Client: A tryptophan on a strand marks this site on a bacterial PadR family transcriptional regulator, next to a loop with two consecutive prolines.

The target sequence is: MTSAVERAQTQLRKGVLEYCVLASLRAAPAYGLELATLLGRDRVLLASEGTLYPLLSRLRTQGLVATTWQESTSGPPRRYYELTDDGHAALDAFTATWQPFRDAVDSLLEDPR

The starting 63-residue minibinder is: DDEEEKVQLAVEMVPGGYSVERVAEAIKKMSPEAKRAARALIRQQYEEHGFEEWFDKIEALLQ

Here is the predicted structure of the unmutated complex.
Amino acid sequence: MTSAVERAQTQLRKGVLEYCVLASLRAAPAYGLELATLLGRDRVLLASEGTLYPLLSRLRTQGLVATTWQESTSGPPRRYYELTDDGHAALDAFTATWQPFRDAVDSLLEDPR
Amino acid sequence: DDEEEKVQLAVEMVPGGYSVERVAEAIKKMSPEAKRAARALIRQQYEEHGFEEWFDKIEALLQ
Repeated sequence: MTSAVERAQTQLRKGVLEYCVLASLRAAPAYGLELATLLGRDRVLLASEGTLYPLLSRLRTQGLVATTWQESTSGPPRRYYELTDDGHAALDAFTATWQPFRDAVDSLLEDPR
Repeated sequence: DDEEEKVQLAVEMVPGGYSVERVAEAIKKMSPEAKRAARALIRQQYEEHGFEEWFDKIEALLQ
């Protein structure tokens, strides 16, 4: 049986996690371990590394991220992800919508009785 | 417990910045059939992109 907390976390991630990935790429391209480390830090946003790669694949298919290979003199090439123009636009739209949405939810949760 | 997802994760780990030790550890936990599939896919990808020596390192850790 899934706990109530775990079920709530799953539902919260469904609408938000992809934009957290986009936000993580806003300043610079990143490879998978960097994203997994950042997003998995406290296990709030990303519960396991196994969920990140299907999400990245979907974002690439949707045209929101692109990949490049970076050579290394001391190790194997790495696959870097970066935002496309559509990715930046999607992140901007989410950012504009997020604050009023968050404020509305917080108001209901903090409503004094 | 989804072995196909574990195979796909293992394939992406080195290009994702993980060490060969982490890949070998993941492969050791797989069923024999999943191990074979993962090793074949990793070999193919690494040869295609010119870093087959990293596959050799993984194989050495699996011995």

Consultant: That is the target's Trp69, and the loop is Gly75, Pro76 and Pro77. The target also offers Arg79 on a strand and Leu33, Glu49 and Tyr53 on helices. All structures and binding effects here are computed, not measured.

Client: I'll call the best design so far the parent. In a binder loop, Gly17 grazes target Tyr31, Leu33 and Arg78, while Tyr18 rests against Leu33 and Glu49 and hydrogen-bonds to the latter. Could you tell me whether Gly17Trp with Tyr18Val is likely to hurt the interaction?

Consultant: Yes, it likely hurts it, and no reliable bound structure emerges. Tryptophan may crowd the loop, and valine cannot supply tyrosine's hydrogen bond, but either swap could be responsible.

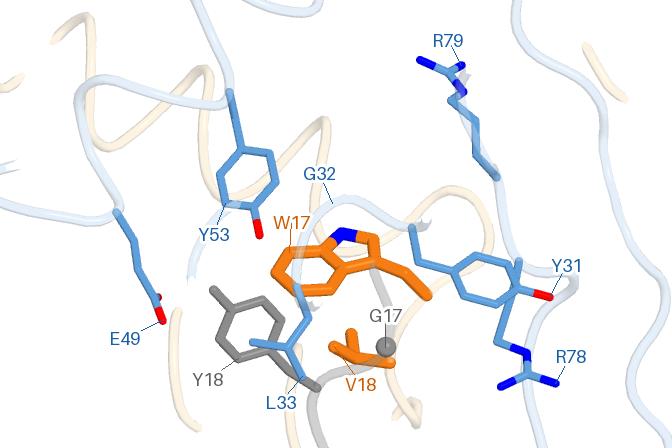
Gly17Trp and Tyr18Val near target Tyr31, Leu33 and Glu49, with old side chains gray, new ones orange and target residues blue. Throughout, dashed lines are the polar contacts of just the one model drawn; a bond that most other predictions lack is treated as absent in the text.

Client: Binder Pro15 and His49 both lean on target Trp69, and Pro15 shares a backbone hydrogen bond with Arg79. Estimate whether Pro15Glu with His49Ile improves, impairs or maintains binding.

Consultant: It is expected to impair binding, and the binder's placement becomes uncertain. A charge and a branched side chain may suit the flat tryptophan less well than the two original rings.

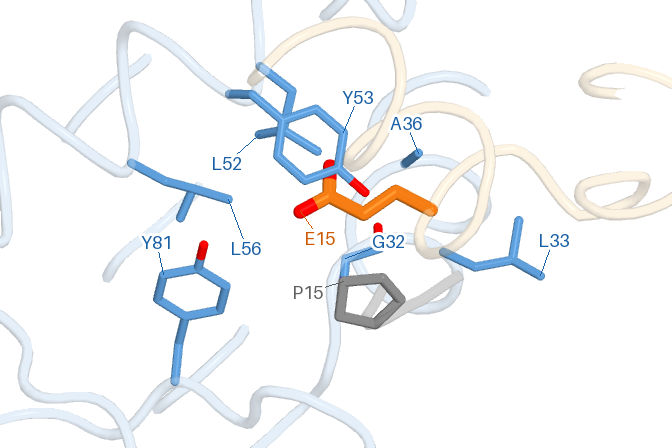
Pro15Glu laid onto the parent's pose, with target Leu33, Tyr53 and Tyr81.

Client: Binder Glu12 touches target Tyr53 and forms a salt bridge with Arg79. True or false: Glu12Lys, with Pro15Val at the Trp69 contact and Tyr18Arg at the Leu33 and Glu49 contact, changes binding very little.

Consultant: False; predicted binding deteriorates, with no dependable pose. Lysine might repel the target's Arg79, though the other swaps could matter as much.

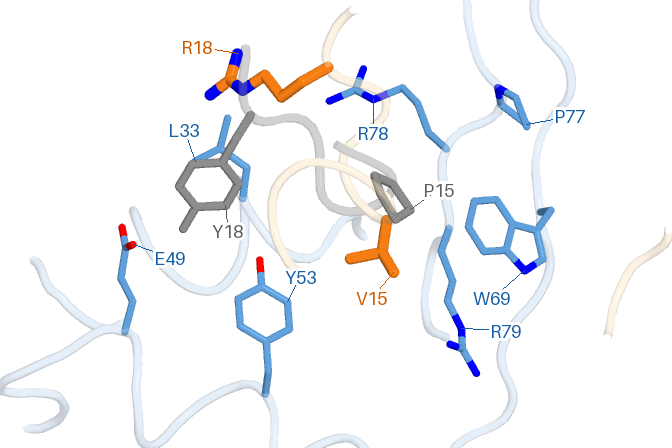
Pro15Val and Tyr18Arg with target Leu33, Glu49, Trp69 and Arg79.

Client: Binder Trp54 covers target Gly75 and Pro76. Could Trp54Phe weaken the interaction when joined by Gly17Phe near target Tyr31 and His49Ile at Trp69?

Consultant: Yes, it likely weakens it. The new contacts are unclear; the design may add bulk at a tight loop while covering less of the target's proline.

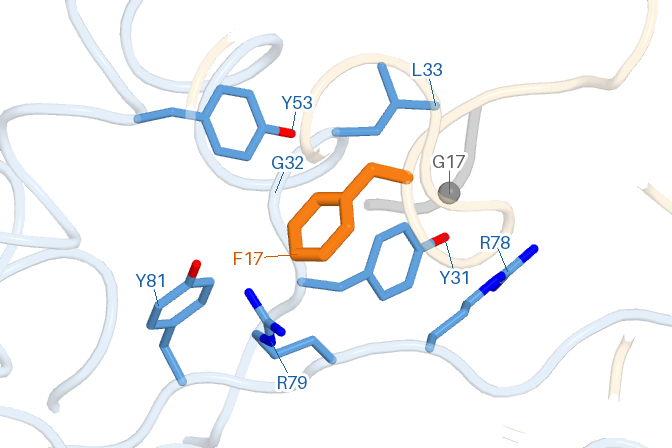
Gly17Phe overlaid on the parent's pose, near target Tyr31, Leu33 and Arg78.

Client: Binder Arg22 pairs with target Glu49, as Glu12 does with Arg79, and His49 meets Trp69. Does a design with Glu12Tyr, Arg22Lys and His49Met bind more tightly than the parent?

Consultant: No, less tightly by prediction, and without a settled position. Tyrosine gives up a charge pair and lysine has less reach than arginine, but no single cause can be picked out.

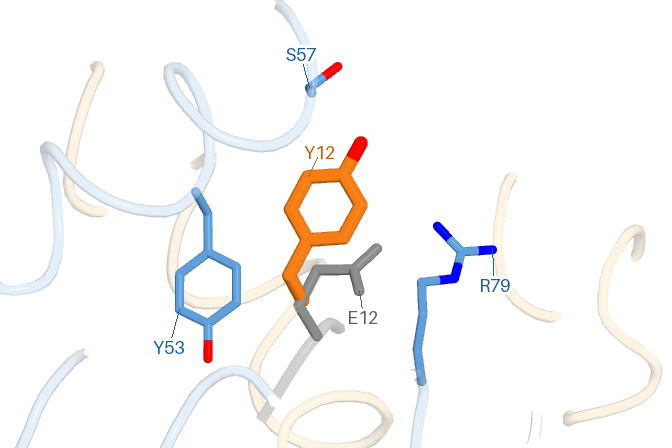
Glu12Tyr beside target Tyr53, Ser57 and Arg79.

Client: Is Gly17Phe with His49Trp likely to hurt? The glycine skims target Tyr31, Leu33 and Arg78, and the histidine lies against Trp69.

Consultant: Yes, it probably hurts, and no convincing complex is modelled. Both swaps add bulk, so crowding is plausible. The starting design remains the parent.

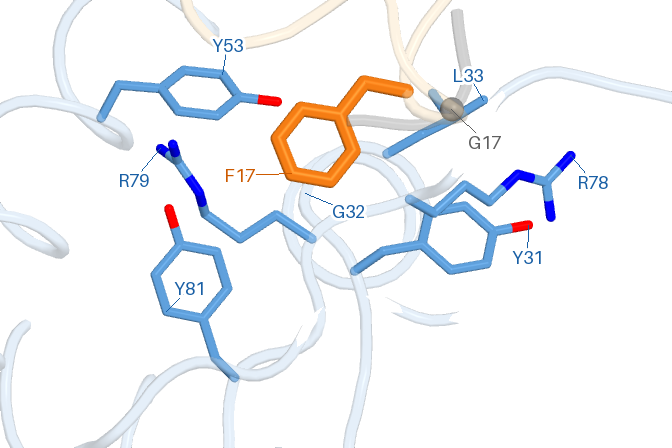
Gly17Phe placed on the parent's pose, among target Tyr31, Gly32, Leu33 and Arg78.

Client: Take Pro15Ala alone, where the binder's first helix meets target Trp69 and the Arg79 backbone. Is it expected to improve, impair or maintain binding?

Consultant: It is predicted to improve binding, and this becomes the parent. Ala15 keeps both contacts and also nestles against Arg79. Binder Tyr46 gains target Pro77, while Val14 loses its packing against Pro76. A small, helix-friendly residue may let the helix end settle better against the strand.

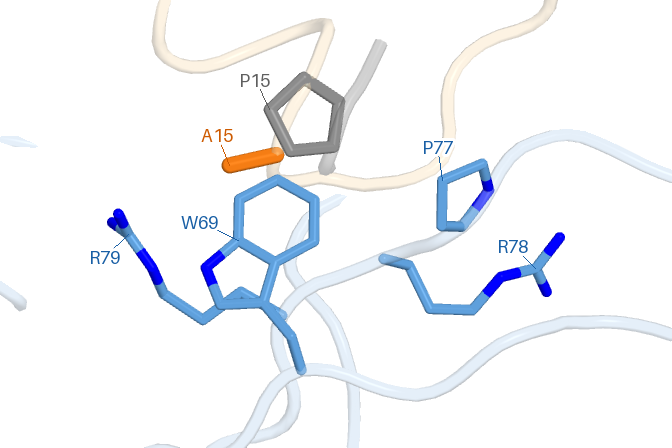
Pro15Ala with target Trp69, Pro77 and Arg79.

Client: Binder Gly16 shares a backbone hydrogen bond with target Leu33. Gln45 touches Trp69 and hydrogen-bonds to Arg79, the salt-bridge partner of Glu12. True or false: Glu12Asp, Gly16Asp and Gln45Phe together change binding very little.

Consultant: False; predicted binding deteriorates sharply. Asp12 keeps its partners, and Asp16 retains the backbone bond while adding hydrogen bonds to target Tyr53 and Tyr81 and a salt bridge to Arg79. However, Phe45 cannot hydrogen-bond to Arg79, Ala15 stops packing against it, and His49 loses a hydrogen bond to Trp69. Burying a charge in glycine's place may cost more than the new bonds repay, though that swap isn't isolated.

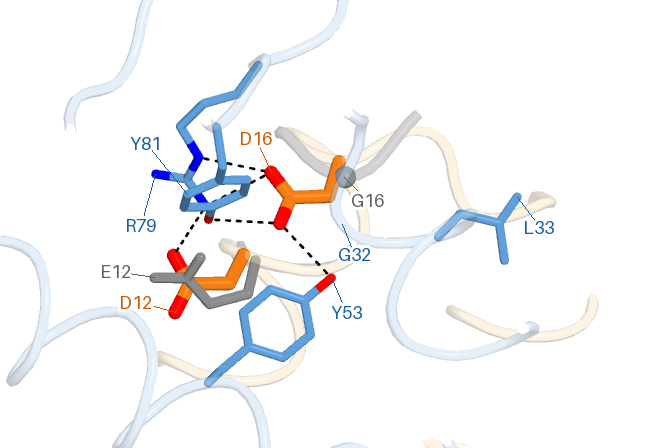
Gly16Asp and Glu12Asp with target Tyr53, Arg79 and Tyr81.

Client: Could Glu12Asp, Gln45Met and His49Gln weaken the interaction? Glu12 and Gln45 bond to target Arg79, and His49 to Trp69.

Consultant: Yes, they likely weaken it greatly, leaving no trustworthy pose. Methionine lacks the amide that binder Gln45 offers Arg79, which is one possible cause.

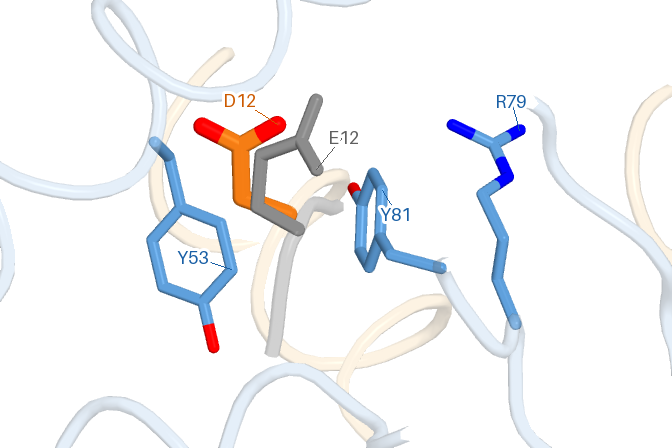
Glu12Asp near target Tyr53, Arg79 and Tyr81.

Client: Binder Asp1 has no lasting target contact, while His49 touches and hydrogen-bonds to Trp69. Does Asp1Ser with His49Gln bind more tightly than the parent?

Consultant: Yes, it is predicted to bind more tightly, and both swaps carry forward. Ser1 has no stable partner either, and Gln49 lies against Trp69 without the hydrogen bond. The contacts don't explain the gain.

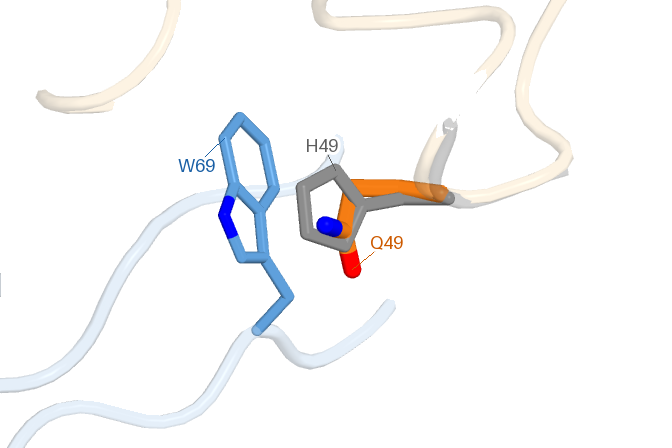
His49Gln beside target Trp69.

Client: Binder Phe51 sits against target Trp69, Glu71 and Pro77. Gly17 brushes Tyr31 and the proline loop, and Tyr18 holds Leu33 and Glu49. Would you expect Gly17Glu, Tyr18Ile and Phe51Met to hurt?

Consultant: Yes, they likely hurt badly, and the binder cannot be placed with confidence. Removing two aromatic rings may loosen both the helical and the loop portions of the site.

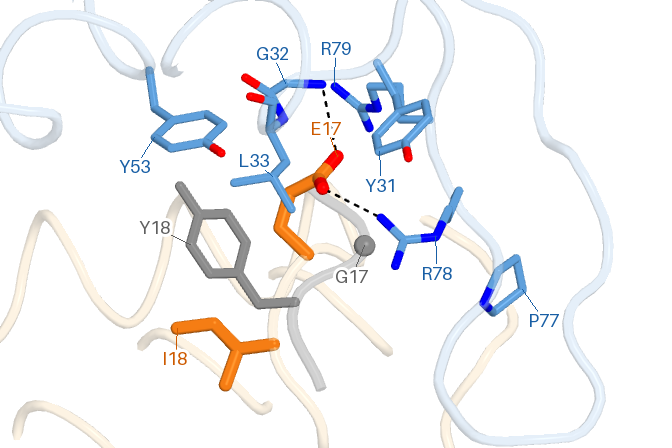
Gly17Glu and Tyr18Ile near target Tyr31, Leu33 and Arg78.

Client: Binder Glu12 still meets target Tyr53 and Arg79, and Trp54 spans Gly75 through Pro77. What is your estimate for Glu12Val with Trp54Ile?

Consultant: It is predicted to impair binding severely. No clear pose is available, but isoleucine lacks the broad aromatic face that suits proline rings, and valine is both uncharged and a poorer helix former than glutamate.

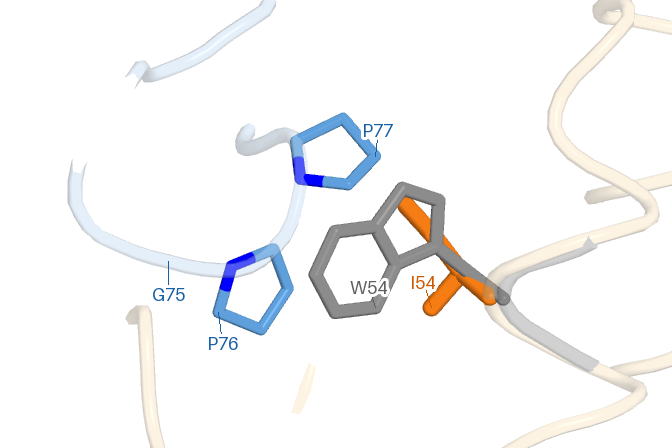
Trp54Ile superimposed on the parent's pose, with target Gly75, Pro76 and Pro77.

Client: Gln45, in the binder's third helix, touches target Trp69 and hydrogen-bonds to Arg79. True or false: Gln45Glu alone changes binding very little.

Consultant: False; computed binding deteriorates. Glu45 keeps Trp69 and forms a salt bridge with Arg79, while binder Leu9 loses contact with target Glu49. Stripping water from a carboxylate beside the tryptophan may outweigh the charge pairing.

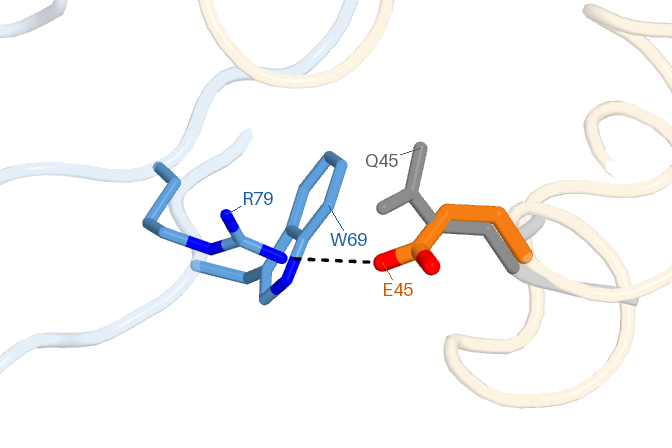
Gln45Glu with target Trp69 and Arg79.

Client: Could Glu12Asp, Val14Ala and Phe55Ala weaken the interaction? Binder Glu12 engages target Tyr53 and Arg79, Val14 only grazes Pro77, and Phe55 has no consistent target partner.

Consultant: Unlikely; they are expected to strengthen it, and all three enter the parent. Asp12 keeps Tyr53 but loses the salt bridge, Ala14 skims Pro76 and Pro77, and Ala55 still lacks a partner. Binder Tyr46 gains target Trp69. Smaller side chains may let the helices reseat, though no one swap can take the credit.

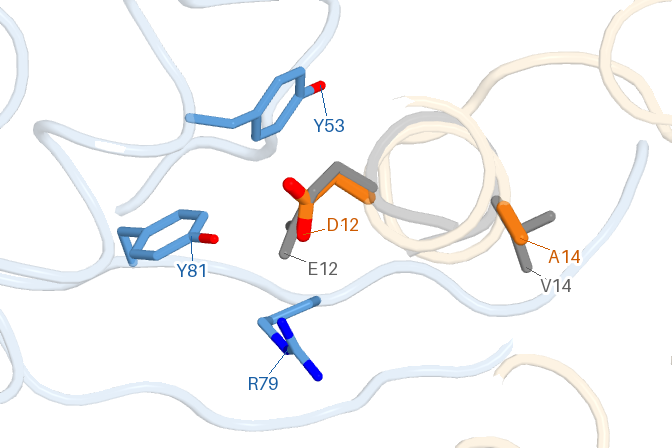
Glu12Asp and Val14Ala with target Tyr53, Arg79 and Tyr81.

Client: Binder Gly16 bonds to the target's Leu33 backbone, Gln49 touches Trp69, and Phe51 meets Trp69, Glu71 and Pro77. Does a design with Gly16Ile, Gln49Arg and Phe51Asn bind more tightly than the parent?

Consultant: No, it is predicted to bind far less tightly, with no well-defined arrangement. Isoleucine may obstruct the close backbone approach, and asparagine gives up an aromatic surface.

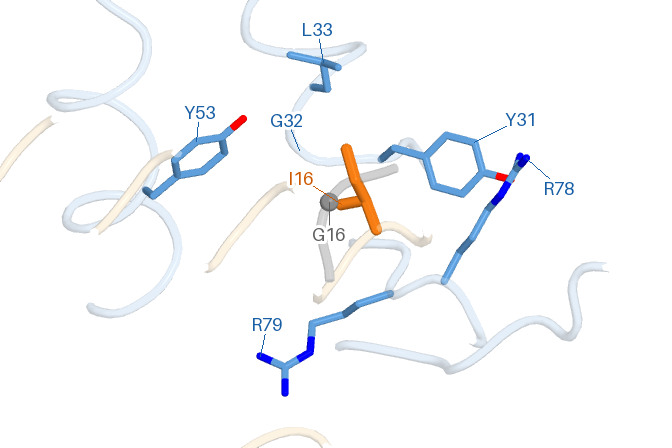
Gly16Ile among target Gly32, Leu33, Tyr53 and Arg79.

Client: Binder Asp12 touches target Tyr53, Tyr18 engages Leu33 and Glu49, and Gln49 rests on Trp69. Are Asp12Thr, Tyr18Met and Gln49Arg likely to hurt?

Consultant: Yes, they likely hurt a great deal, and the contacts are unresolved. Methionine cannot replace tyrosine's hydroxyl, and arginine may be unwelcome on a patch that already carries target Arg78 and Arg79.

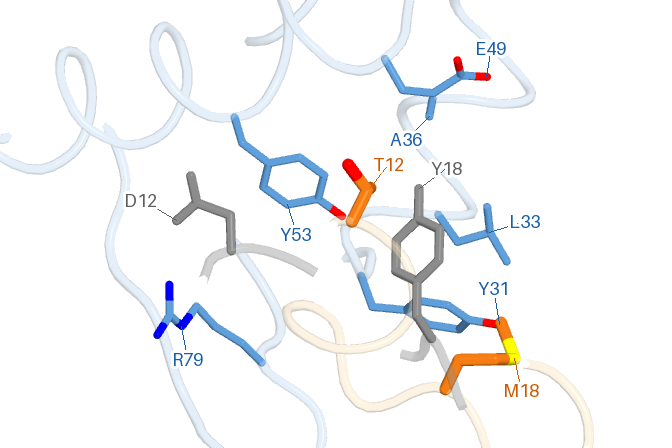
Tyr18Met and Asp12Thr with target Leu33, Glu49 and Tyr53.

Client: Leu9, in the binder's first helix, lies against target Glu49 and Tyr53. Estimate whether Leu9Lys improves, impairs or maintains binding.

Consultant: It is expected to impair binding, so the parent stands. Lys9 still touches Tyr53 and gains a salt bridge with Glu49, but that pairing may be worth less than leucine's nonpolar fit against the ring.

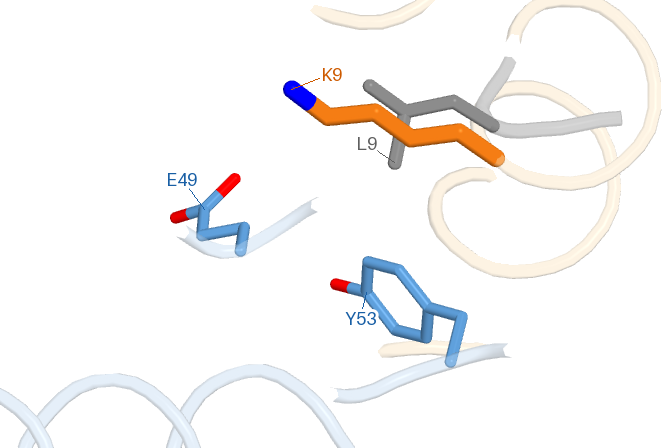
Leu9Lys beside target Glu49 and Tyr53.

Client: Which design comes out best overall?

Consultant: The one carrying Asp1Ser, Glu12Asp, Val14Ala, Pro15Ala, His49Gln and Phe55Ala. Its predicted binding is far better than the starting design's, and its interface is modelled with confidence.

Its sequence is: SDEEEKVQLAVDMAAGGYSVERVAEAIKKMSPEAKRAARALIRQQYEEQGFEEWADKIEALLQ

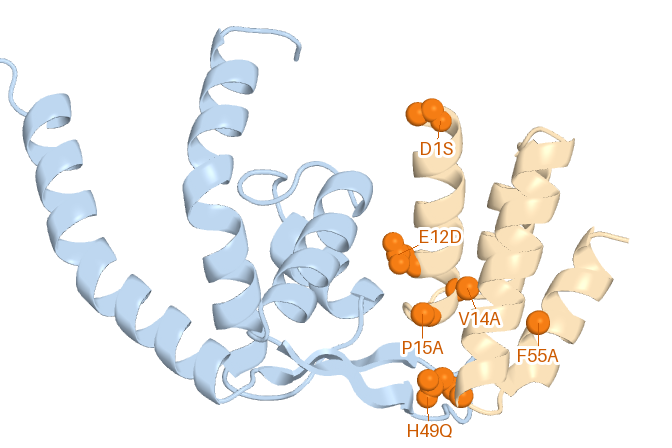
The whole final complex, with the target pale blue, the binder pale orange and side chains that differ from the start as orange spheres.

Client: So what does this target want from a binder?

Consultant: The predictions favor small residues where the backbones meet: binder Ala15 bonded to target Arg79, and Gly16 to Leu33. Around them, they favor aromatic side chains, with binder Tyr46, Phe51 and Trp54 covering the target's Trp69 and proline loop, and Tyr18 resting on Leu33 while hydrogen-bonding to Glu49. They also favor neutral glutamines at binder positions 45 and 49 beside Trp69, and Leu9 and Asp12 against target Tyr53.

They argue against adding charges just to make salt bridges, since Gln45Glu and Leu9Lys each form one and each lower predicted binding. Designs that replace binder Gly16, Gly17, Tyr18, Phe51 or Trp54 also fare worse, although those swaps always come with others. On balance, the predictions favor leaving the glycine loop unencumbered and keeping the aromatic rings that face the target.